Student: The target is a bacterial HTH HARE-type domain-containing protein.

Target sequence: MEFLDAALTVLGEEGRPLHWTVVQDLALRRGYLDPFAQRDIRKHLLAALARGVRDERVLRHGKGVFALAGTPPTPEGPKGMA

Starting minibinder: SEEERERRRIRRLRRRLRRVVSRRYLRALQRLIRRHFRRRVRREGGRISRRRARRLMRLVMIERLEGLLEAHENGERIDENPFLEEAEEDQ

Structure prediction before any mutation:
């Protein structure tokens, strides 16, 4: 899976803003990225997220925090998912 | 040795990350890296030596920890809960 596709998939599955390191680690856990087959995952993922922001597919929510365009804000505090 | 230097680097990075992410997050990340590695070794049918294999795991772990520390040093806040919640569902 390409890096932007992996990022968009994770952001869509979570439906909330995520820090890029969490996007990366969820993508690794879900099998969208492989740390032994792909080099420089950090650089490539950050470049892909930046491209997503330029193309208005991704929003910067804060330093290092990204969401899909149109994602509702995460509620303050631990609301928990049911 | 390179192994000792790499192990010391991992210990130093984990110590620096103690207030950045939880120990549970770091353990879940380590388990994830080991899982990917075991799958890779099985696919290669033992063509990789155990020593080389363990070094690759250390290097992947170092790279992941350096990314977390770099984010922290840039003033970024890391909400670990989405990853940690999913990792704990395996238990």
């Amino acid at each position: 899976m390409e890096f932007l596709d992996a990022a968009l998939t994770v952001l869509g599955e979570e439906g909330r803003p995520l820090h890029w390191t969490v996007v990366q680690d969820l993508a690794l856990r879900r099998g969208y990225l492989d740390p032994f087959a792909q080099r420089d995952i950090r650089k490539h993922l950050l470049a892909a997220l930046a491209r997503g922001v330029r193309d208005e597919r991704v929003l910067r929510h804060g330093k290092g925090v990204f969401a899909l365009a149109g994602t509702p804000p995460t509620p303050e505090g631990p609301k928990g998912m049911a | 040795s390179e192994e000792e230097r790499e192990r010391r680097r991992i210990r130093r990075l984990r110590r620096r990350l103690r207030r950045v992410v939880s120990r549970r997050y770091l353990r879940a990340l380590q388990r994830l890296i080991r899982r990917h590695f075991r799958r890779r070794v099985r696919r290669e049918g033992g063509r990789i030596s155990r020593r080389r294999a363990r070094r690759l795991m250390r290097l992947v772990m170092i790279e992941r920890l350096e990314g977390l520390l770099e984010a922290h040093e840039n003033g970024e806040r890391i909400d670990e809960n989405p990853f940690l919640e999913e990792a704990e569902e395996d238990q």

All structures and outcomes here are predicted by a model, and none has been checked by experiment.

What does p.Leu32Phe do? In binder helix 2, Leu32 rests against target Leu28 and Arg29.

Tutor: The mutant ranks far lower than the starting design, which remains the reference, our best design so far. Phenylalanine touches the same residues, but binder His36 and Arg40 lose their hydrogen bonds to the target backbone. The ring may be too bulky here.

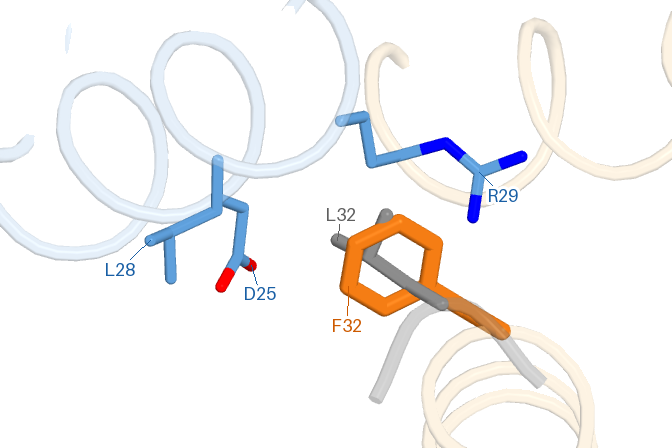
The p.Leu32Phe site, with the old side chain in gray, the new one in orange, and target Asp25, Leu28 and Arg29 in blue. In every panel, a dashed line is a polar contact in that particular model; the description keeps to bonds found in a majority of the models.

Student: What about p.His36Arg? This helix 2 histidine hydrogen-bonds to the backbone of target Leu28 and touches target Pro35 and Phe36.

Tutor: It ranks about the same, so histidine stays. Arginine bonds to the target backbone at Leu28 and Leu33 and still meets Phe36, but leaves Pro35. The gain and loss may cancel.

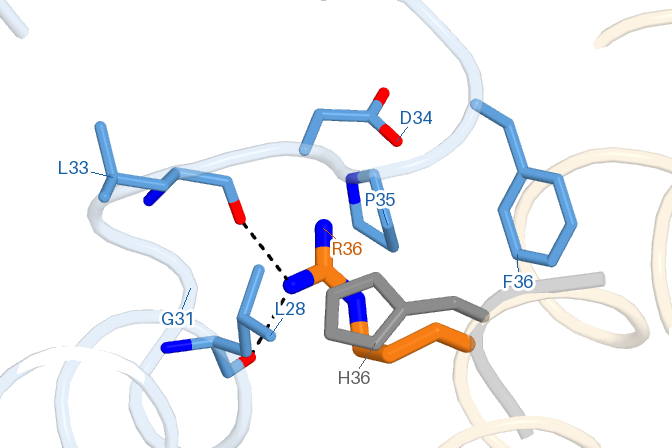
Mutation p.His36Arg beside target Leu28, Leu33, Pro35 and Phe36.

Student: Further along helix 2, Arg40 lies against target Phe36 and hydrogen-bonds to its backbone. How does p.Arg40Tyr fare?

Tutor: It is predicted to bind better and becomes the reference. Tyrosine gives up the hydrogen bond but stays against target Phe36, suggesting that an aromatic neighbour suits that ring more than a flexible, charged one.

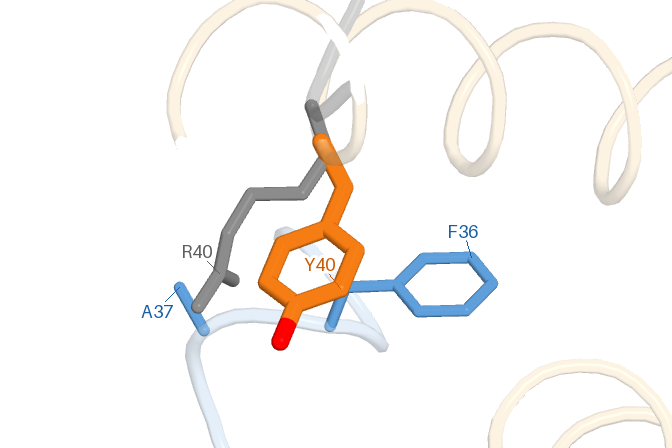
Mutation p.Arg40Tyr with target Phe36 and Ala37.

Student: And p.Pro82Met? In binder helix 4, Pro82 touches target Arg16, Leu18 and Val22.

Tutor: The modelled interface deteriorates sharply. Methionine trades target Leu18 for Glu14, and binder Glu86 loses its salt bridge to target Arg29. Proline's compact, rigid ring may help position this helix.

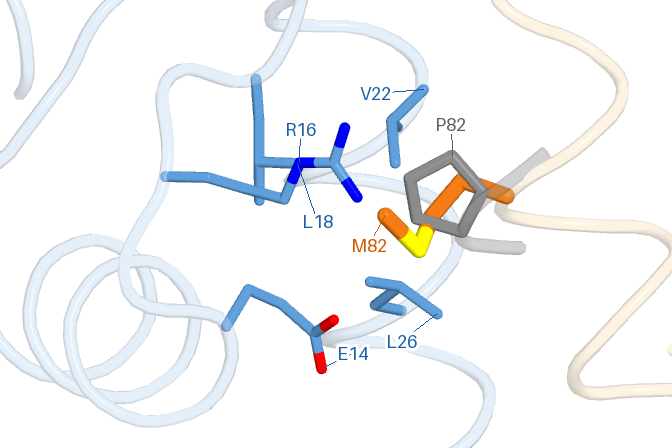
Mutation p.Pro82Met among target Glu14, Arg16, Leu18 and Val22.

Student: What happens with p.His36Leu, given that histidine's bond to the backbone of target Leu28?

Tutor: The ranking hardly moves, and the reference stands. Leucine cannot make that bond but still contacts target Pro35 and Phe36, so the bond appears dispensable.

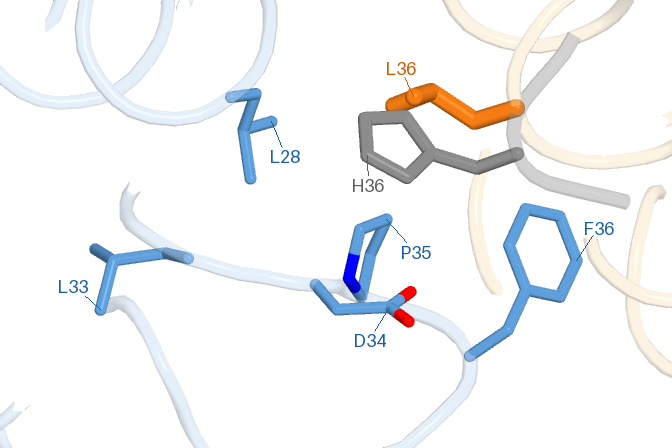
Mutation p.His36Leu near target Leu28, Pro35 and Phe36.

Student: How about p.Leu32Thr, where the binder meets target Leu28 and Arg29?

Tutor: Predicted binding is essentially unchanged, so leucine is retained. Threonine reaches both target residues, which suggests that a smaller side chain is enough here.

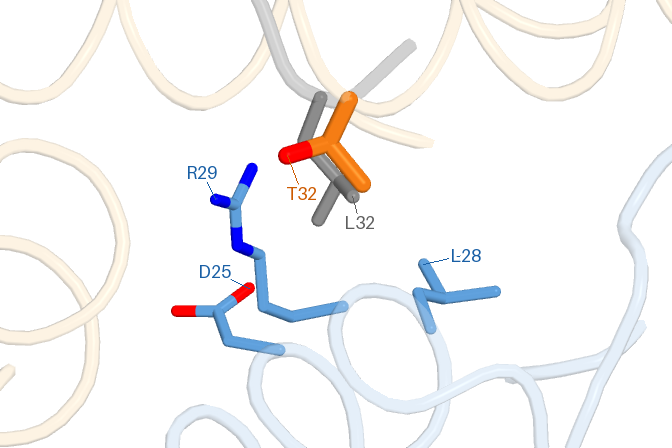
Mutation p.Leu32Thr facing target Asp25, Leu28 and Arg29.

Student: And p.His36Met, replacing the histidine next to target Leu28, Pro35 and Phe36?

Tutor: This mutant ranks level with the reference and is not carried forward. Methionine lies against those same residues without the hydrogen bond. Every side chain tried here reaches target Phe36, which may be what matters.

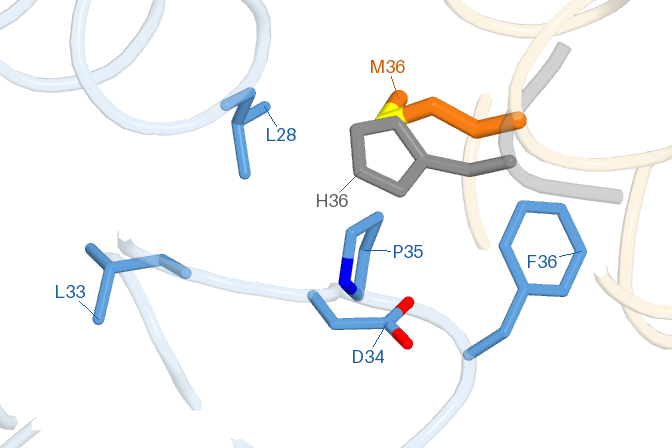
Mutation p.His36Met alongside target Leu28, Pro35 and Phe36.

Student: Asn74, in binder helix 3, only grazes target Lys63. What does p.Asn74Gln do?

Tutor: It ranks worse. Glutamine makes similarly faint contact, while binder Glu86 loses touch with target Leu26. The local contacts offer no clear explanation.

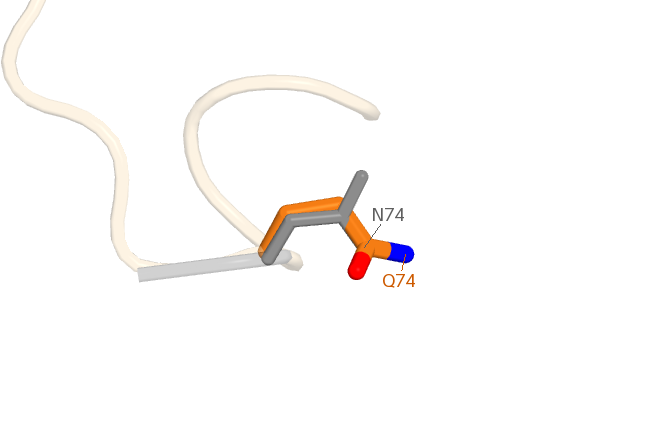
Close-up of p.Asn74Gln, with no target residue near enough to be drawn.

Student: Binder loop residue Glu76 hydrogen-bonds to target His19 and Trp20 and nestles against His19, Lys63 and Gly64. What comes of p.Glu76Asn?

Tutor: The mutation is predicted to diminish binding greatly. Asparagine keeps the bond to target His19 and adds one to the Lys63 backbone, but loses Trp20. Its shorter reach, its missing charge or both could be responsible.

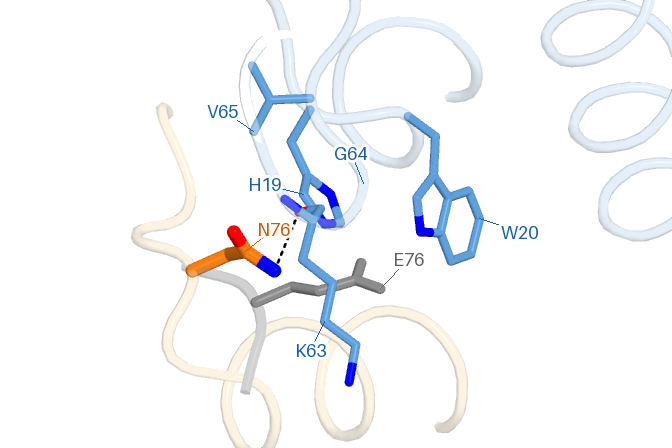
Mutation p.Glu76Asn with target His19, Trp20, Lys63 and Gly64.

Student: What about p.Leu56Trp? This helix 3 leucine touches target Phe36.

Tutor: It ranks far worse. Tryptophan contacts target Leu28, Pro35 and Phe36, but the whole binder shifts: its Tyr25 loses a hydrogen bond to target Asp25, and its Leu32 leaves target Leu28 and Arg29. The large ring probably cannot fit the original arrangement.

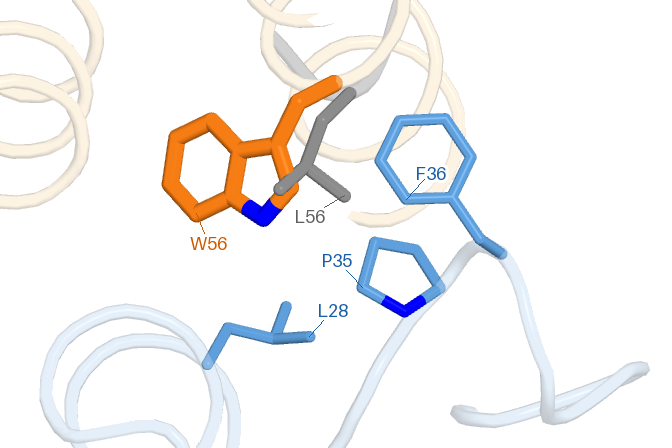
Mutation p.Leu56Trp near target Leu28, Pro35 and Phe36, with the old binder overlaid on the new pose.

Student: And p.Leu32Arg, at the leucine against target Leu28 and Arg29?

Tutor: This mutant is predicted to bind much worse. Arginine keeps those contacts but brings a positive charge close to target Arg29. Repulsion is plausible, and so is crowding, since phenylalanine also fares poorly while threonine is tolerated.

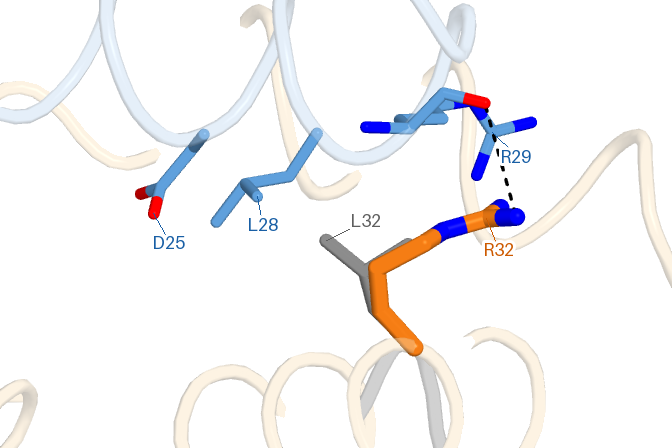
Mutation p.Leu32Arg opposite target Asp25, Leu28 and Arg29.

Student: In binder helix 3, Arg64 touches target Gln24 and forms a salt bridge with target Asp25. How does p.Arg64Phe compare?

Tutor: It ranks about equally, leaving the reference as it is. Phenylalanine loses the salt bridge but meets target Leu28 and Pro35 as well as Gln24. Added nonpolar contact may make up for the lost charge pair.

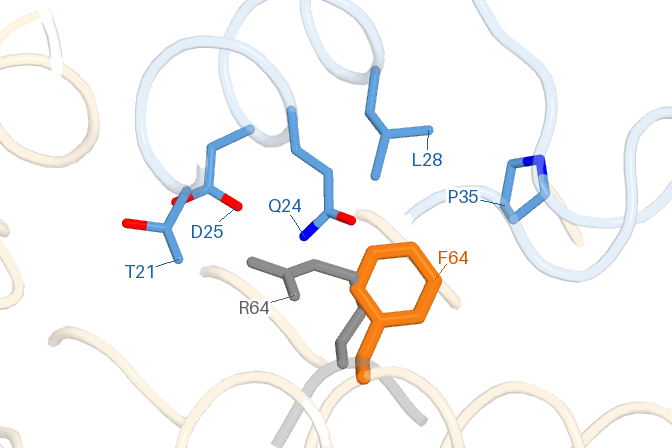
Mutation p.Arg64Phe among target Gln24, Asp25, Leu28 and Pro35.

Student: Its neighbour Glu63 makes a salt bridge with target Arg42. What does p.Glu63Tyr do?

Tutor: The modelled interface deteriorates. Tyrosine touches target Asp40 and Arg42 and hydrogen-bonds to the target backbone at Arg42 and Lys43. These additions apparently do not replace the charge pairing, so extra contacts need not mean a better design.

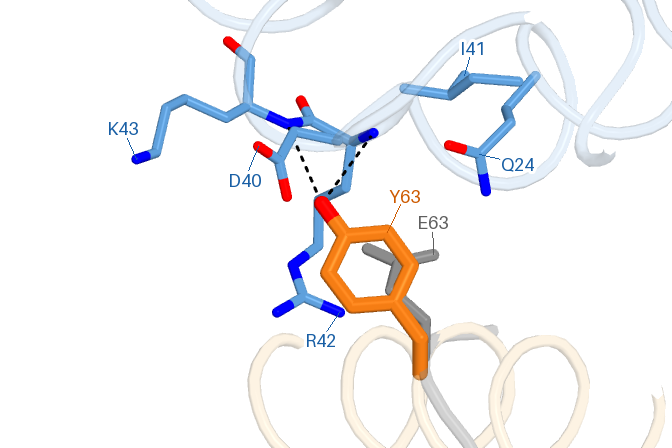
Mutation p.Glu63Tyr beside target Asp40, Arg42 and Lys43.

Student: How about p.Glu76Gln, at the glutamate bonded to target His19 and Trp20?

Tutor: It ranks far lower. Glutamine preserves both hydrogen bonds, though contact with target Gly64 is lost, along with some made by binder Ile78 and Pro82. Since glutamine is nearly the same size but neutral, the negative charge seems important, perhaps because target Lys63 is close.

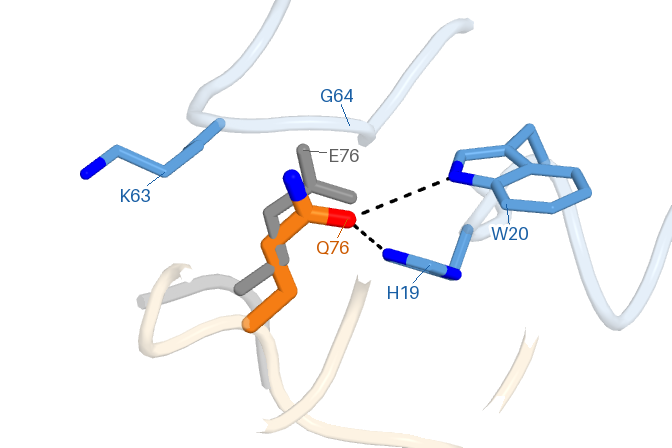
Mutation p.Glu76Gln near target His19, Trp20, Lys63 and Gly64.

Student: And p.Glu76Val, at that same hydrogen-bonding position?

Tutor: Predicted binding is much worse. Valine only brushes target His19 and Trp20. It lacks glutamate's reach, hydrogen-bonding group and charge, and the missing charge is common to all the replacements here.

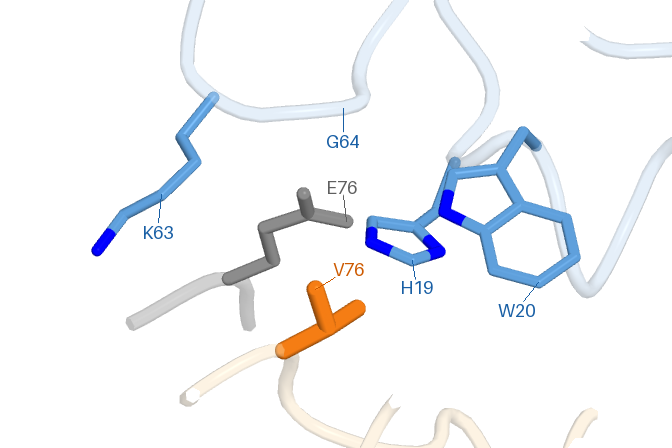
Mutation p.Glu76Val with target His19, Trp20, Lys63 and Gly64.

Student: In binder helix 4, Glu86 touches target Leu26 and Arg29, forms salt bridges with Arg29 and Arg30, and sits near the target's like-charged Glu14. What does p.Glu86Tyr do?

Tutor: It is predicted to boost binding, and this mutant becomes the reference. Tyrosine gives up the salt bridges but lies against target Glu14 and hydrogen-bonds to it, while keeping the Leu26 and Arg29 contacts. Replacing a repulsion with a hydrogen bond probably outweighs the loss.

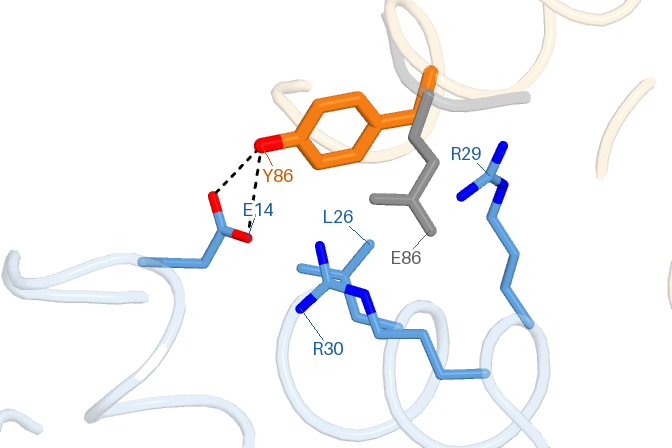
Mutation p.Glu86Tyr among target Glu14, Leu26, Arg29 and Arg30.

Student: What does p.Leu32Phe do in this reference, where leucine still meets target Leu28 and Arg29?

Tutor: Again it ranks far worse. The ring keeps those contacts, but binder Ile33 loses target Phe36, and binder Phe83 loses target Leu26 and Arg29. In both backgrounds, bulk here seems to disturb contacts elsewhere.

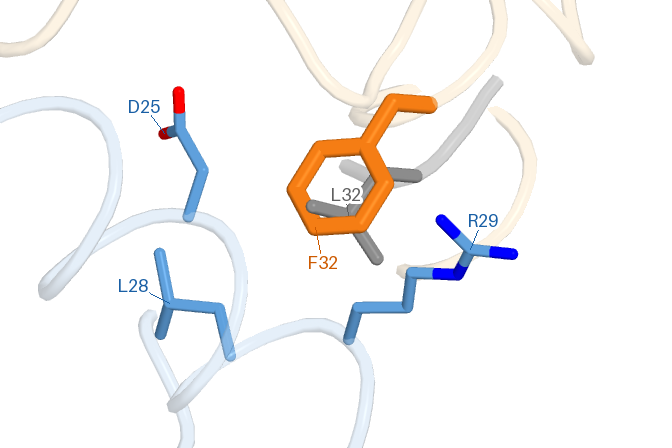
Mutation p.Leu32Phe beside target Asp25, Leu28 and Arg29.

Student: Which design is best overall?

Tutor: The one carrying p.Arg40Tyr/p.Glu86Tyr. It ranks far higher than the start, and its interface is predicted with confidence.

Its sequence is: SEEERERRRIRRLRRRLRRVVSRRYLRALQRLIRRHFRRYVRREGGRISRRRARRLMRLVMIERLEGLLEAHENGERIDENPFLEYAEEDQ

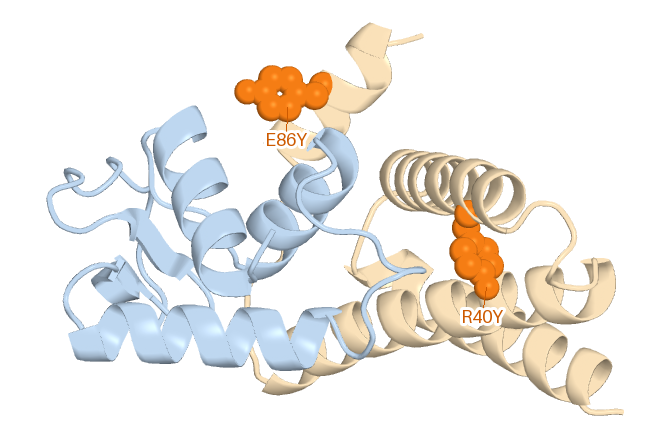
The whole final complex, with the target in pale blue, the binder in pale orange and the side chains from p.Arg40Tyr/p.Glu86Tyr as orange spheres.

Student: So what does this target want from a binder?

Tutor: The predictions favor nonpolar and aromatic side chains around target Phe36, supplied by binder Ile33, Phe37, Tyr40, Leu56 and Val60. Nearby, binder position 36 accepts histidine, arginine, leucine or methionine. At binder position 86, they favor tyrosine, which can hydrogen-bond to target Glu14 while lying against Leu26 and Arg29.

They also favor keeping binder Glu76 against target His19 and Trp20, and binder Glu63 paired with target Arg42. The salt bridge from binder Arg64, by contrast, can be exchanged for nonpolar contact.

Elsewhere on the binder, the predictions prefer leucine or threonine at 32, asparagine at 74 and proline at 82. They argue against phenylalanine or arginine at 32, tryptophan at 56 and neutral replacements at 76, even one that preserves the hydrogen bonds.